User: The target is a fimbrial subunit from Pseudomonadota.

Target sequence: MIDQYRHLPAMLALLMAASPASSQTLSISGRVLPGTCALATPAITLDSVKADALNVGNNNLKTSNLNFTGCIGVTKALLSFDGTAAEGDALRWKNTATSEPAKGLSIVLLAGASGSTPLKKGDKDIPVIVTGATASYTLRAGYYLPSTSGINAGSVQTEITITATYQ

Starting binder: SRRELERETYNIGGLEITAYLFEDVEDGEIKYPLEVYIEPKNSNIGIRIVIKQTAARREDALRIRDMVLEEIRKQV

The two are predicted to dock like this:
């Protein structure tokens, strides 16, 4: 077929206009979210104290630890604290005991192993740095006495809700 | 809104522990809140601690519960 010579110039023009190679891509996307920890602490049992041994301010502070374990894909925990604030004192926690409650005192919660920073109702996004699979957050609890007048002996209880979210 | 799926009570050392597992549906998304109530037994002086955490899957919430209980056993 002699038309091959006429097709060679057309083939060269087709080479000049050659289409790019066609390909298809599969786009795979997603997001890895932070994991969680297991947060545990014991209950805090305050030591009994005689009413006449209480001083104005903080009394009988007891240290406790919030322990985070089994952390996978976590660099930070955020803590929030809720419960019932003491009447007229947003920095302290109400004695909510229902059987023979003590009067004239409240419960104090303090951040850390030392210092005087209160942990109070409505505190949120308190950071705890997670390194590897574990972390710890130290706090202290005790009795708070605003005045020596009006103290009555009795039971002392409160409920503190600790919510953890993770980053 | 949330509904209770499981409730278990444990006695570990001097503590009574109640773990609640919920199913919670918000904005068409299902989550599994875990609430662990930790209180001293036979004491009228103390702080009851409630630990709240939420998992995306039921099995993860149950695993977290078991890990929390094991950590508490180590502390008592």
């Amino acid at each position: 077929m002699i038309d091959q010579y006429r097709h060679l110039p057309a083939m060269l023009a087709l080479l000049m206009a050659a289409s790019p190679a066609s390909s298809q891509t599969l786009s795979i996307s997603g997001r890895v979210l932070p994991g969680t920890c297991a947060l545990a602490t014991p209950a805090i049992t305050l030591d009994s104290v005689k009413a006449d041994a209480l001083n104005v301010g903080n009394n009988n502070l007891k240290t406790s630890n919030l322990n985070f374990t089994g952390c996978i894909g976590v660099t930070k925990a955020l803590l929030s604290f809720d419960g019932t604030a003491a009447e007229g004192d947003a920095l302290r926690w109400k004695n909510t005991a229902t059987s023979e409650p003590a009067k004239g005192l409240s419960i104090v919660l303090l951040a850390g192993a030392s210092g005087s920073t209160p942990l109070k109702k409505g505190d949120k996004d308190i950071p705890v740095i997670v390194t590897g699979a574990t972390a710890s957050y130290t706090l202290r609890a005790g009795y708070y006495l605003p005045s020596t007048s009006g103290i009555n002996a009795g039971s002392v209880q409160t409920e503190i809700t600790i919510t953890a979210t993770y980053q | 809104s949330r509904r209770e799926l499981e409730r278990e009570t444990y006695n570990i050392g001097g503590l009574e522990i109640t773990a609640y597992l919920f199913e919670d549906v918000e904005d068409g998304e299902i989550k599994y809140p875990l609430e662990v109530y930790i209180e001293p037994k036979n004491s009228n002086i103390g702080i009851r601690i409630v630990i709240k955490q939420t998992a995306a899957r039921r099995e993860d919430a149950l695993r977290i519960r078991d890990m929390v209980l094991e950590e508490i056993r180590k502390q008592v």

Reply: Every structure and binding effect discussed here is computed, not measured.

User: With the starting binder as the template, what comes of isoleucine in place of Leu5, valine in place of Ile45, phenylalanine in place of Ile47 and alanine in place of Gln53?

Reply: This mutant is predicted to impair binding, so the template stays. The binder docks differently: on its fourth strand, Phe47 reaches the target's Leu109 and Leu139, while Val45 takes over Ile47's backbone hydrogen bond to target Ile44. Ala53 loses the hydrogen bond to target Tyr166, and position 5 stays clear of the interface.

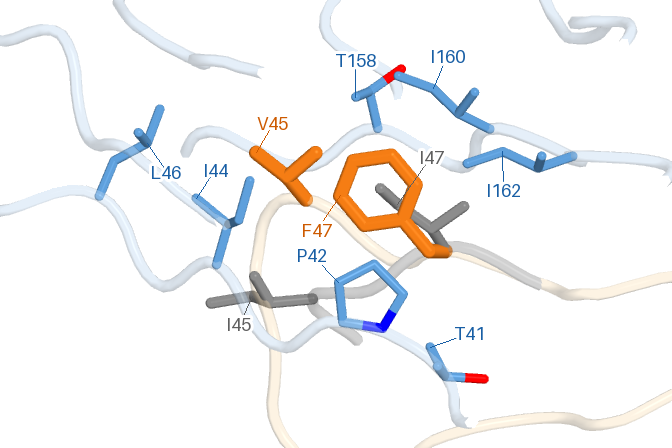
Phenylalanine in place of Ile47 and valine in place of Ile45 near target Ile44 and Leu46, with the old binder overlaid on the new pose (old side chains gray, new orange, target blue). In every panel, a dashed line is a polar contact in that particular model; the discussion ignores those that don't recur across predictions.

User: What about tryptophan in place of Glu39 and Ile51, with methionine in place of Pro40 and Ile64?

Reply: The predicted effect is strongly negative. No reliable binding arrangement emerges, so the new contacts are unknown. Binder Ile51 originally nestles against target Leu39 and Ile162, where tryptophan may be too bulky, but any of the four substitutions could be responsible.

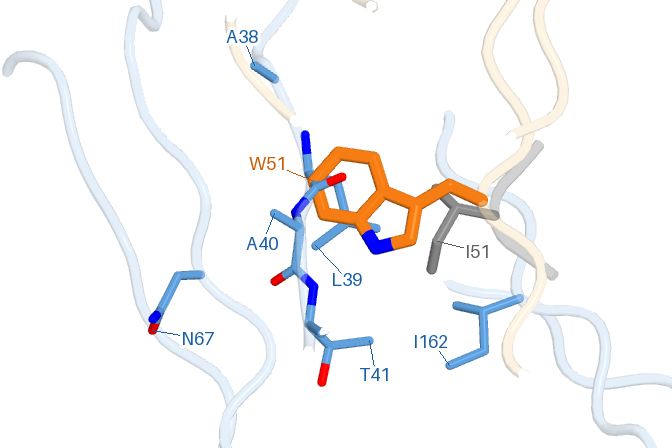
Tryptophan in place of Ile51, overlaid on the template's pose, near target Leu39 and Ile162.

User: And valine in place of Asp60?

Reply: It is expected to enhance affinity and becomes the template. The aspartate, on the binder's helix, has no lasting target contact, and valine only grazes target Thr36. Removing a charge at the interface's edge may help, though the contacts explain little.

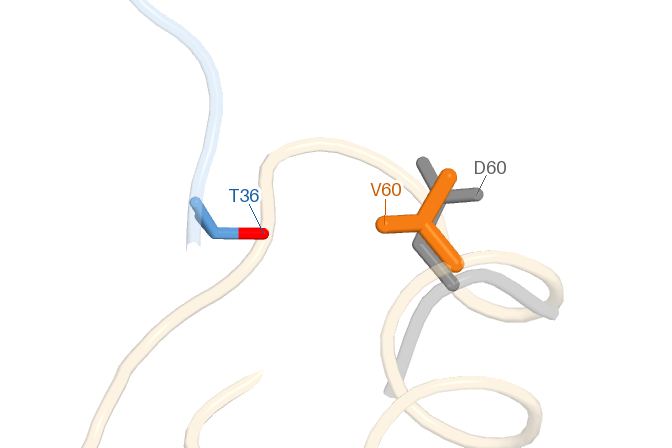
Valine in place of Asp60, beside target Thr36.

User: How does isoleucine in place of Val68 fare?

Reply: It underperforms badly in silico. This helix position keeps touching target Ala38 and Ala40 and adds Leu39, while binder Gln53 gains a hydrogen bond to target Cys37's backbone. Those gains do not explain the loss; perhaps the extra carbon disturbs a close fit.

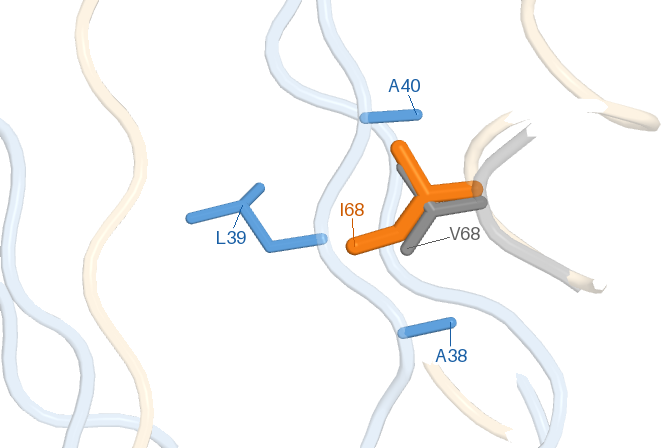
Isoleucine in place of Val68, with target Ala38, Leu39 and Ala40.

User: What follows from valine in place of Ile38, lysine in place of Arg48, leucine in place of Val50 and arginine in place of Val68?

Reply: Together they are predicted to impair binding severely. The binder cannot be placed with confidence. In the template, Arg48 and Val50 lie against target Glu159, and Ile38 against target Pro42. A long, charged Arg68 may suit the target's two alanines poorly, but its effect is not isolated.

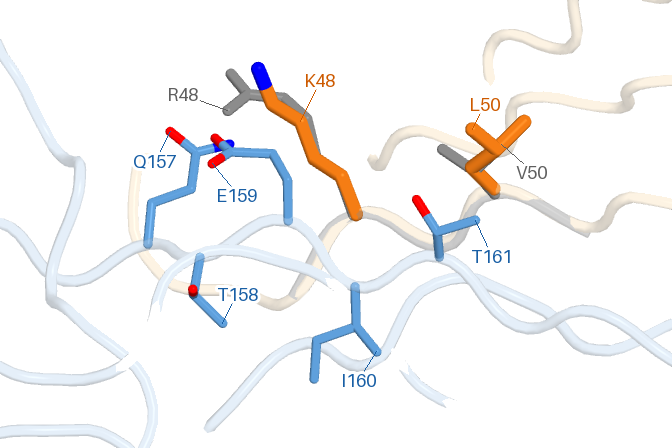
Lysine in place of Arg48 and leucine in place of Val50, near target Glu159 and Thr161.

User: And tyrosine in place of Ile45 with methionine in place of Gln75?

Reply: The predicted effect is positive, and both enter the template. Tyr45 keeps the contacts with target Leu46 and Ser48 and adds a backbone hydrogen bond to Leu46. On the helix, Gln75 only skims the surface, whereas Met75 settles against target Ala40, Thr41, Pro42, Asn65 and Asn67. Its flexible, nonpolar side chain plausibly fits better, though either substitution could supply the gain.

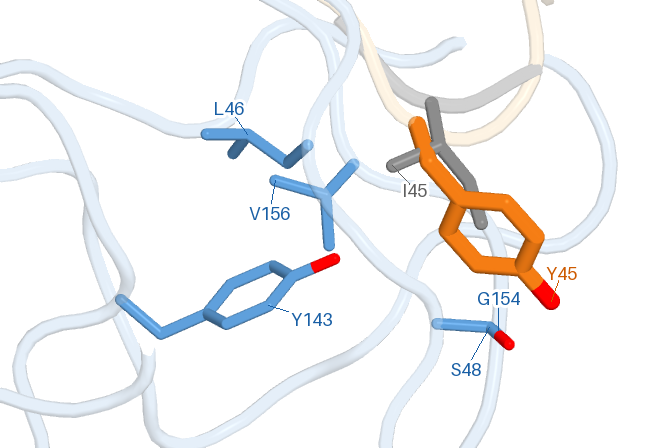
Tyrosine in place of Ile45, near target Leu46, Ser48 and Tyr143.

User: What does leucine in place of Asn44 do alongside isoleucine in place of Gly46?

Reply: The pair is expected to reduce affinity sharply. Backbone pairing with target Val156 and Thr158 survives, and Ile46 touches target Gln157. However, the binder's loop loses two hydrogen bonds, from Asn44 to target Ser155 and from Ser43 to target Gln157, which nonpolar contact may not repay.

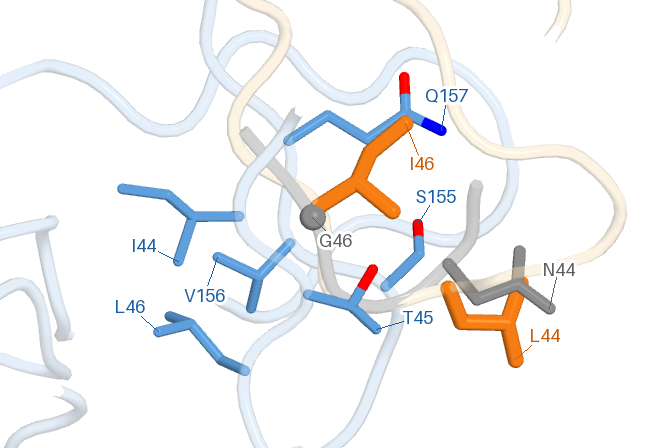
Isoleucine in place of Gly46 and leucine in place of Asn44, near target Ser155, Val156 and Gln157.

User: How about tyrosine in place of Leu15, phenylalanine in place of Tyr45, arginine in place of Ile49 and isoleucine in place of Val76?

Reply: This mutant greatly underperforms the template in silico. Tyr15 adds a hydrogen bond to target Ala43's backbone, Phe45 trades packing against target Leu46 and Ser48 for Val156, and Ile76 loses a faint contact. Arg49 hydrogen-bonds to target Thr41, Pro42 and Ser64, but bringing its charge beside target Ile44 may cost more than those bonds return.

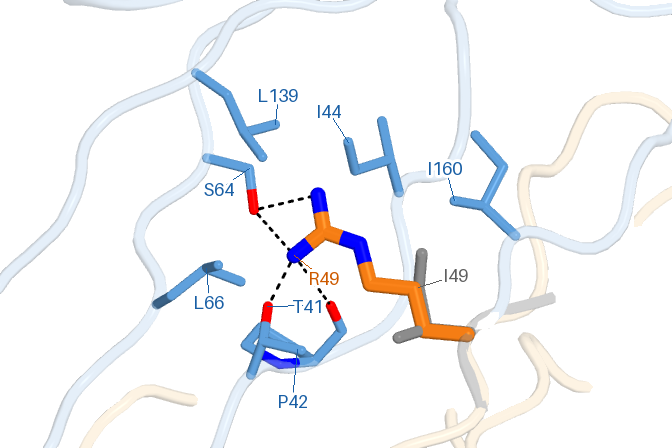
Arginine in place of Ile49, among target Thr41, Ile44 and Ser64.

User: What of methionine in place of Glu39, phenylalanine in place of Arg48 and Ile49, and alanine in place of Gln53?

Reply: Their predicted effect is large and negative. Phe49 reaches more of the target, including Ile44, Ile160 and Ile162, and Met39 remains peripheral. Phe48 gives up the salt bridge to target Glu159, and Ala53 the hydrogen bond to target Tyr166. Lost polar contacts or crowding by Phe49 could contribute.

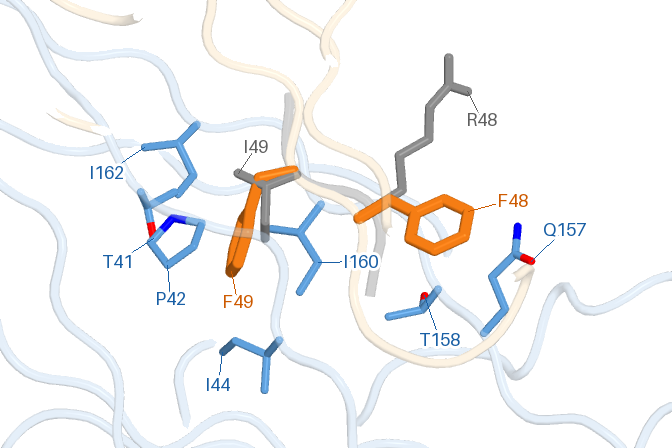
Phenylalanine in place of Ile49 and Arg48, near target Ile44, Gln157 and Ile160.

User: And glutamine in place of Ile51?

Reply: It is predicted to impair binding. Isoleucine rests against target Leu39, Ala40 and Thr41. Glutamine forms hydrogen bonds to the backbone there, but these probably fail to offset stripping water from its amide.

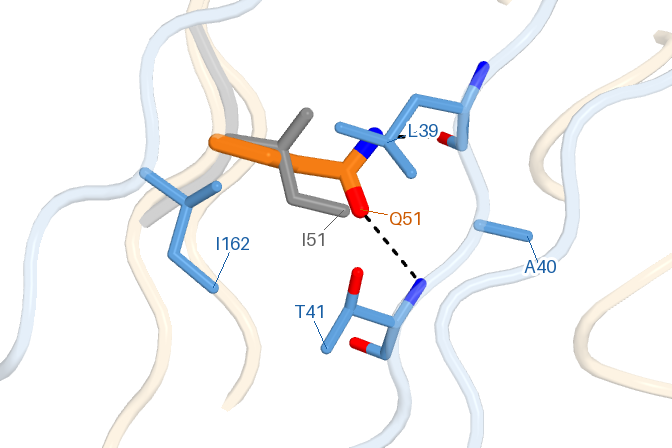
Glutamine in place of Ile51, with target Leu39, Ala40 and Thr41.

User: What happens with isoleucine in place of Val50?

Reply: Predicted binding is essentially unchanged, and the template keeps valine. Isoleucine loses contact with target Glu159 but still touches Thr161 and pairs with Ile160 and Ile162, suggesting that backbone bonding matters most here.

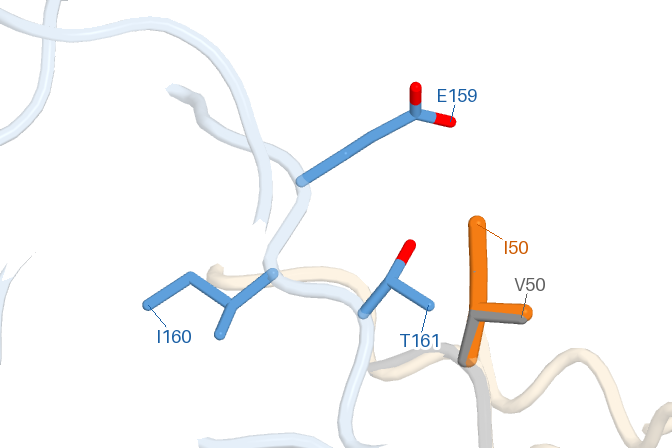
Isoleucine in place of Val50, beside target Glu159, Ile160 and Thr161.

User: And tryptophan in place of Glu39 with tyrosine in place of Gln53?

Reply: They are expected to reduce affinity greatly. Trp39, like glutamate, only brushes target Ala43. Tyr53 leans on target Thr36 and abandons the hydrogen bond to Tyr166, while binder Lys52 loses contact with target Thr163. That points toward position 53, without clearing the tryptophan.

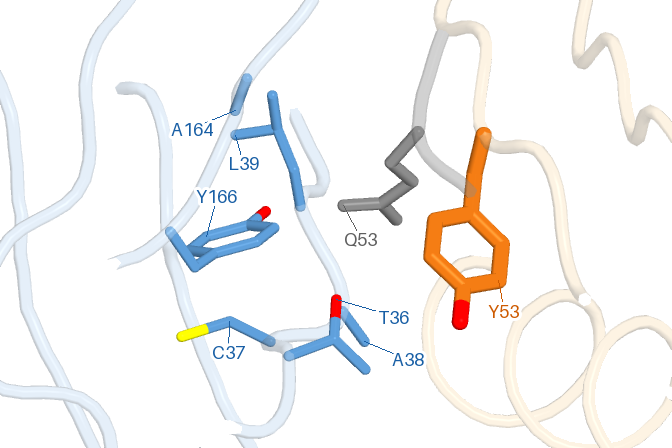
Tyrosine in place of Gln53, near target Thr36 and Tyr166.

User: What comes of asparagine in place of Leu15, isoleucine in place of Tyr45 and Val50, and glycine in place of Arg48?

Reply: This mutant is predicted to improve binding and becomes the template. Asn15, on the second strand, still touches target Pro42 and adds a hydrogen bond to Ala43's backbone. Ile45, the starting residue restored, retains tyrosine's contacts and also reaches target Tyr143. Gly48 keeps its backbone pairing but loses the salt bridge to target Glu159, so that bridge appears dispensable. No single substitution can take the credit.

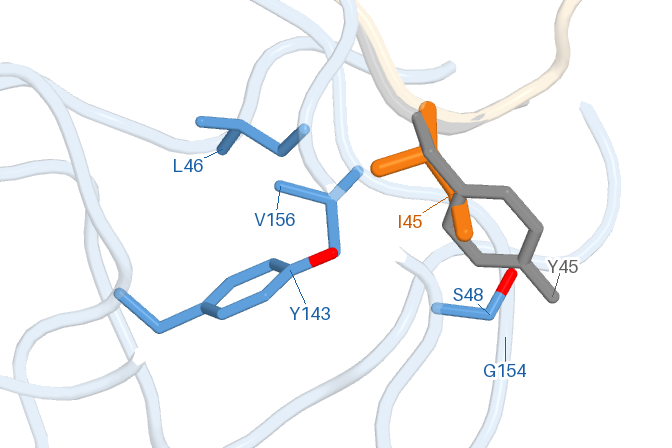
Isoleucine in place of Tyr45, near target Leu46, Ser48 and Tyr143.

User: How do proline in place of Gly46 and leucine in place of Ile49 fare?

Reply: The predicted effect is negative. Proline has no backbone NH to donate, and both it and binder Asn44 lose their hydrogen bonds to target Val156. Leu49 exchanges target Ile162 for Ile44, while binder Ile47 loses target Ile107 and Ile160. Frayed strand pairing is a plausible cause.

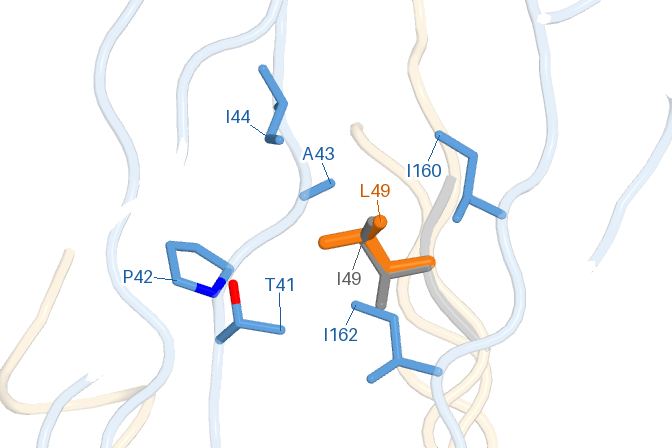
Leucine in place of Ile49, among target Thr41, Ile44 and Ile162.

User: And valine in place of Ile50?

Reply: It performs about the same in silico, so isoleucine stays. Contact with target Glu159 returns and the backbone bonds persist, again suggesting that either side chain serves.

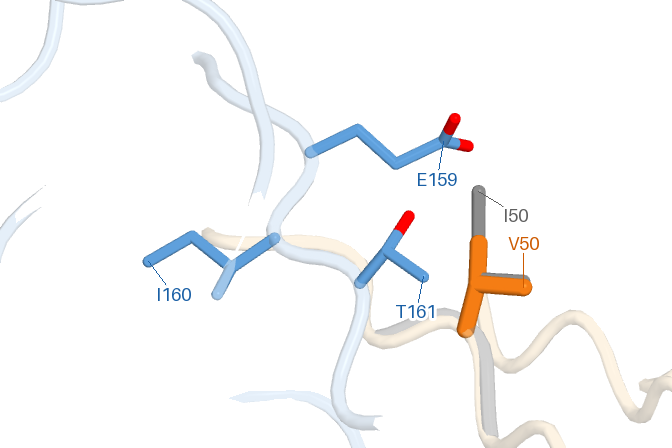
Valine in place of Ile50, beside target Glu159 and Thr161.

User: What about leucine in place of Asn15 with serine in place of Met75?

Reply: The pair underperforms the template in silico. Leu15 cannot make asparagine's hydrogen bond to target Ala43. The short Ser75 hardly reaches target Pro42 and leaves the rest of methionine's patch, while binder Glu71 loses its hydrogen bond to target Asn67. Either site could explain the decline.

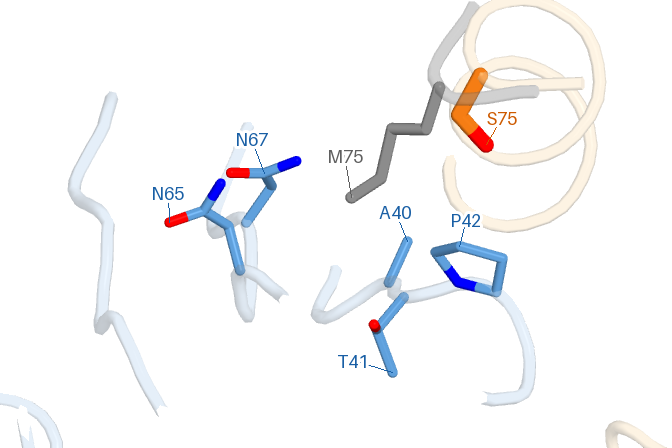
Serine in place of Met75, near target Pro42, Asn65 and Asn67.

User: Which design is best overall?

Reply: The current template, which has a confidently modelled interface and far outperforms the start in silico. It carries asparagine in place of Leu15, glycine in place of Arg48, isoleucine in place of Val50, valine in place of Asp60 and methionine in place of Gln75.

Its sequence: SRRELERETYNIGGNEITAYLFEDVEDGEIKYPLEVYIEPKNSNIGIGIIIKQTAARREVALRIRDMVLEEIRKMV

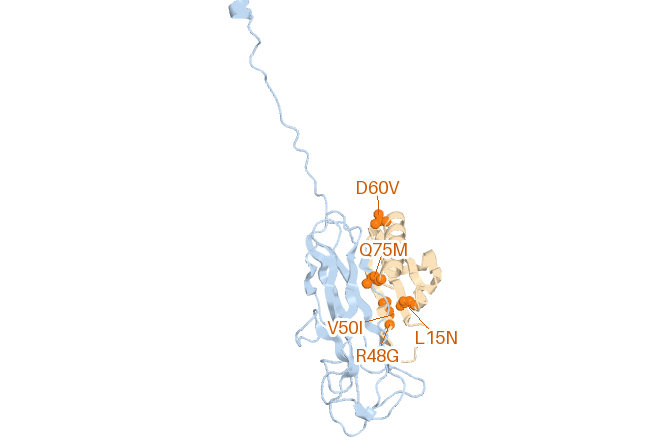
The whole final complex, with the target pale blue, the binder pale orange and side chains that differ from the start as orange spheres.

User: What does this target want from a binder?

Reply: The predictions favor an extended binder segment, residues 44 to 52, whose backbone pairs with the target's Val156 to Ala164 stretch on one side and its Ile44 and Leu46 on the other. Isoleucines at binder positions 45, 47, 49 and 51 supply nonpolar packing. Position 48 can do without a side chain, and 50 accepts valine or isoleucine. Binder Asn15, Gln53 and Glu71 provide hydrogen bonds, while the helix does best with valine at 60 and 68 and methionine at 75.

The clearest things to avoid, each predicted to hurt on its own, are the larger isoleucine at 68 and the polar glutamine at 51. Replacing Gly46, Ile49 or Gln53 also looks unfavorable, though that evidence comes only from mutants with several substitutions.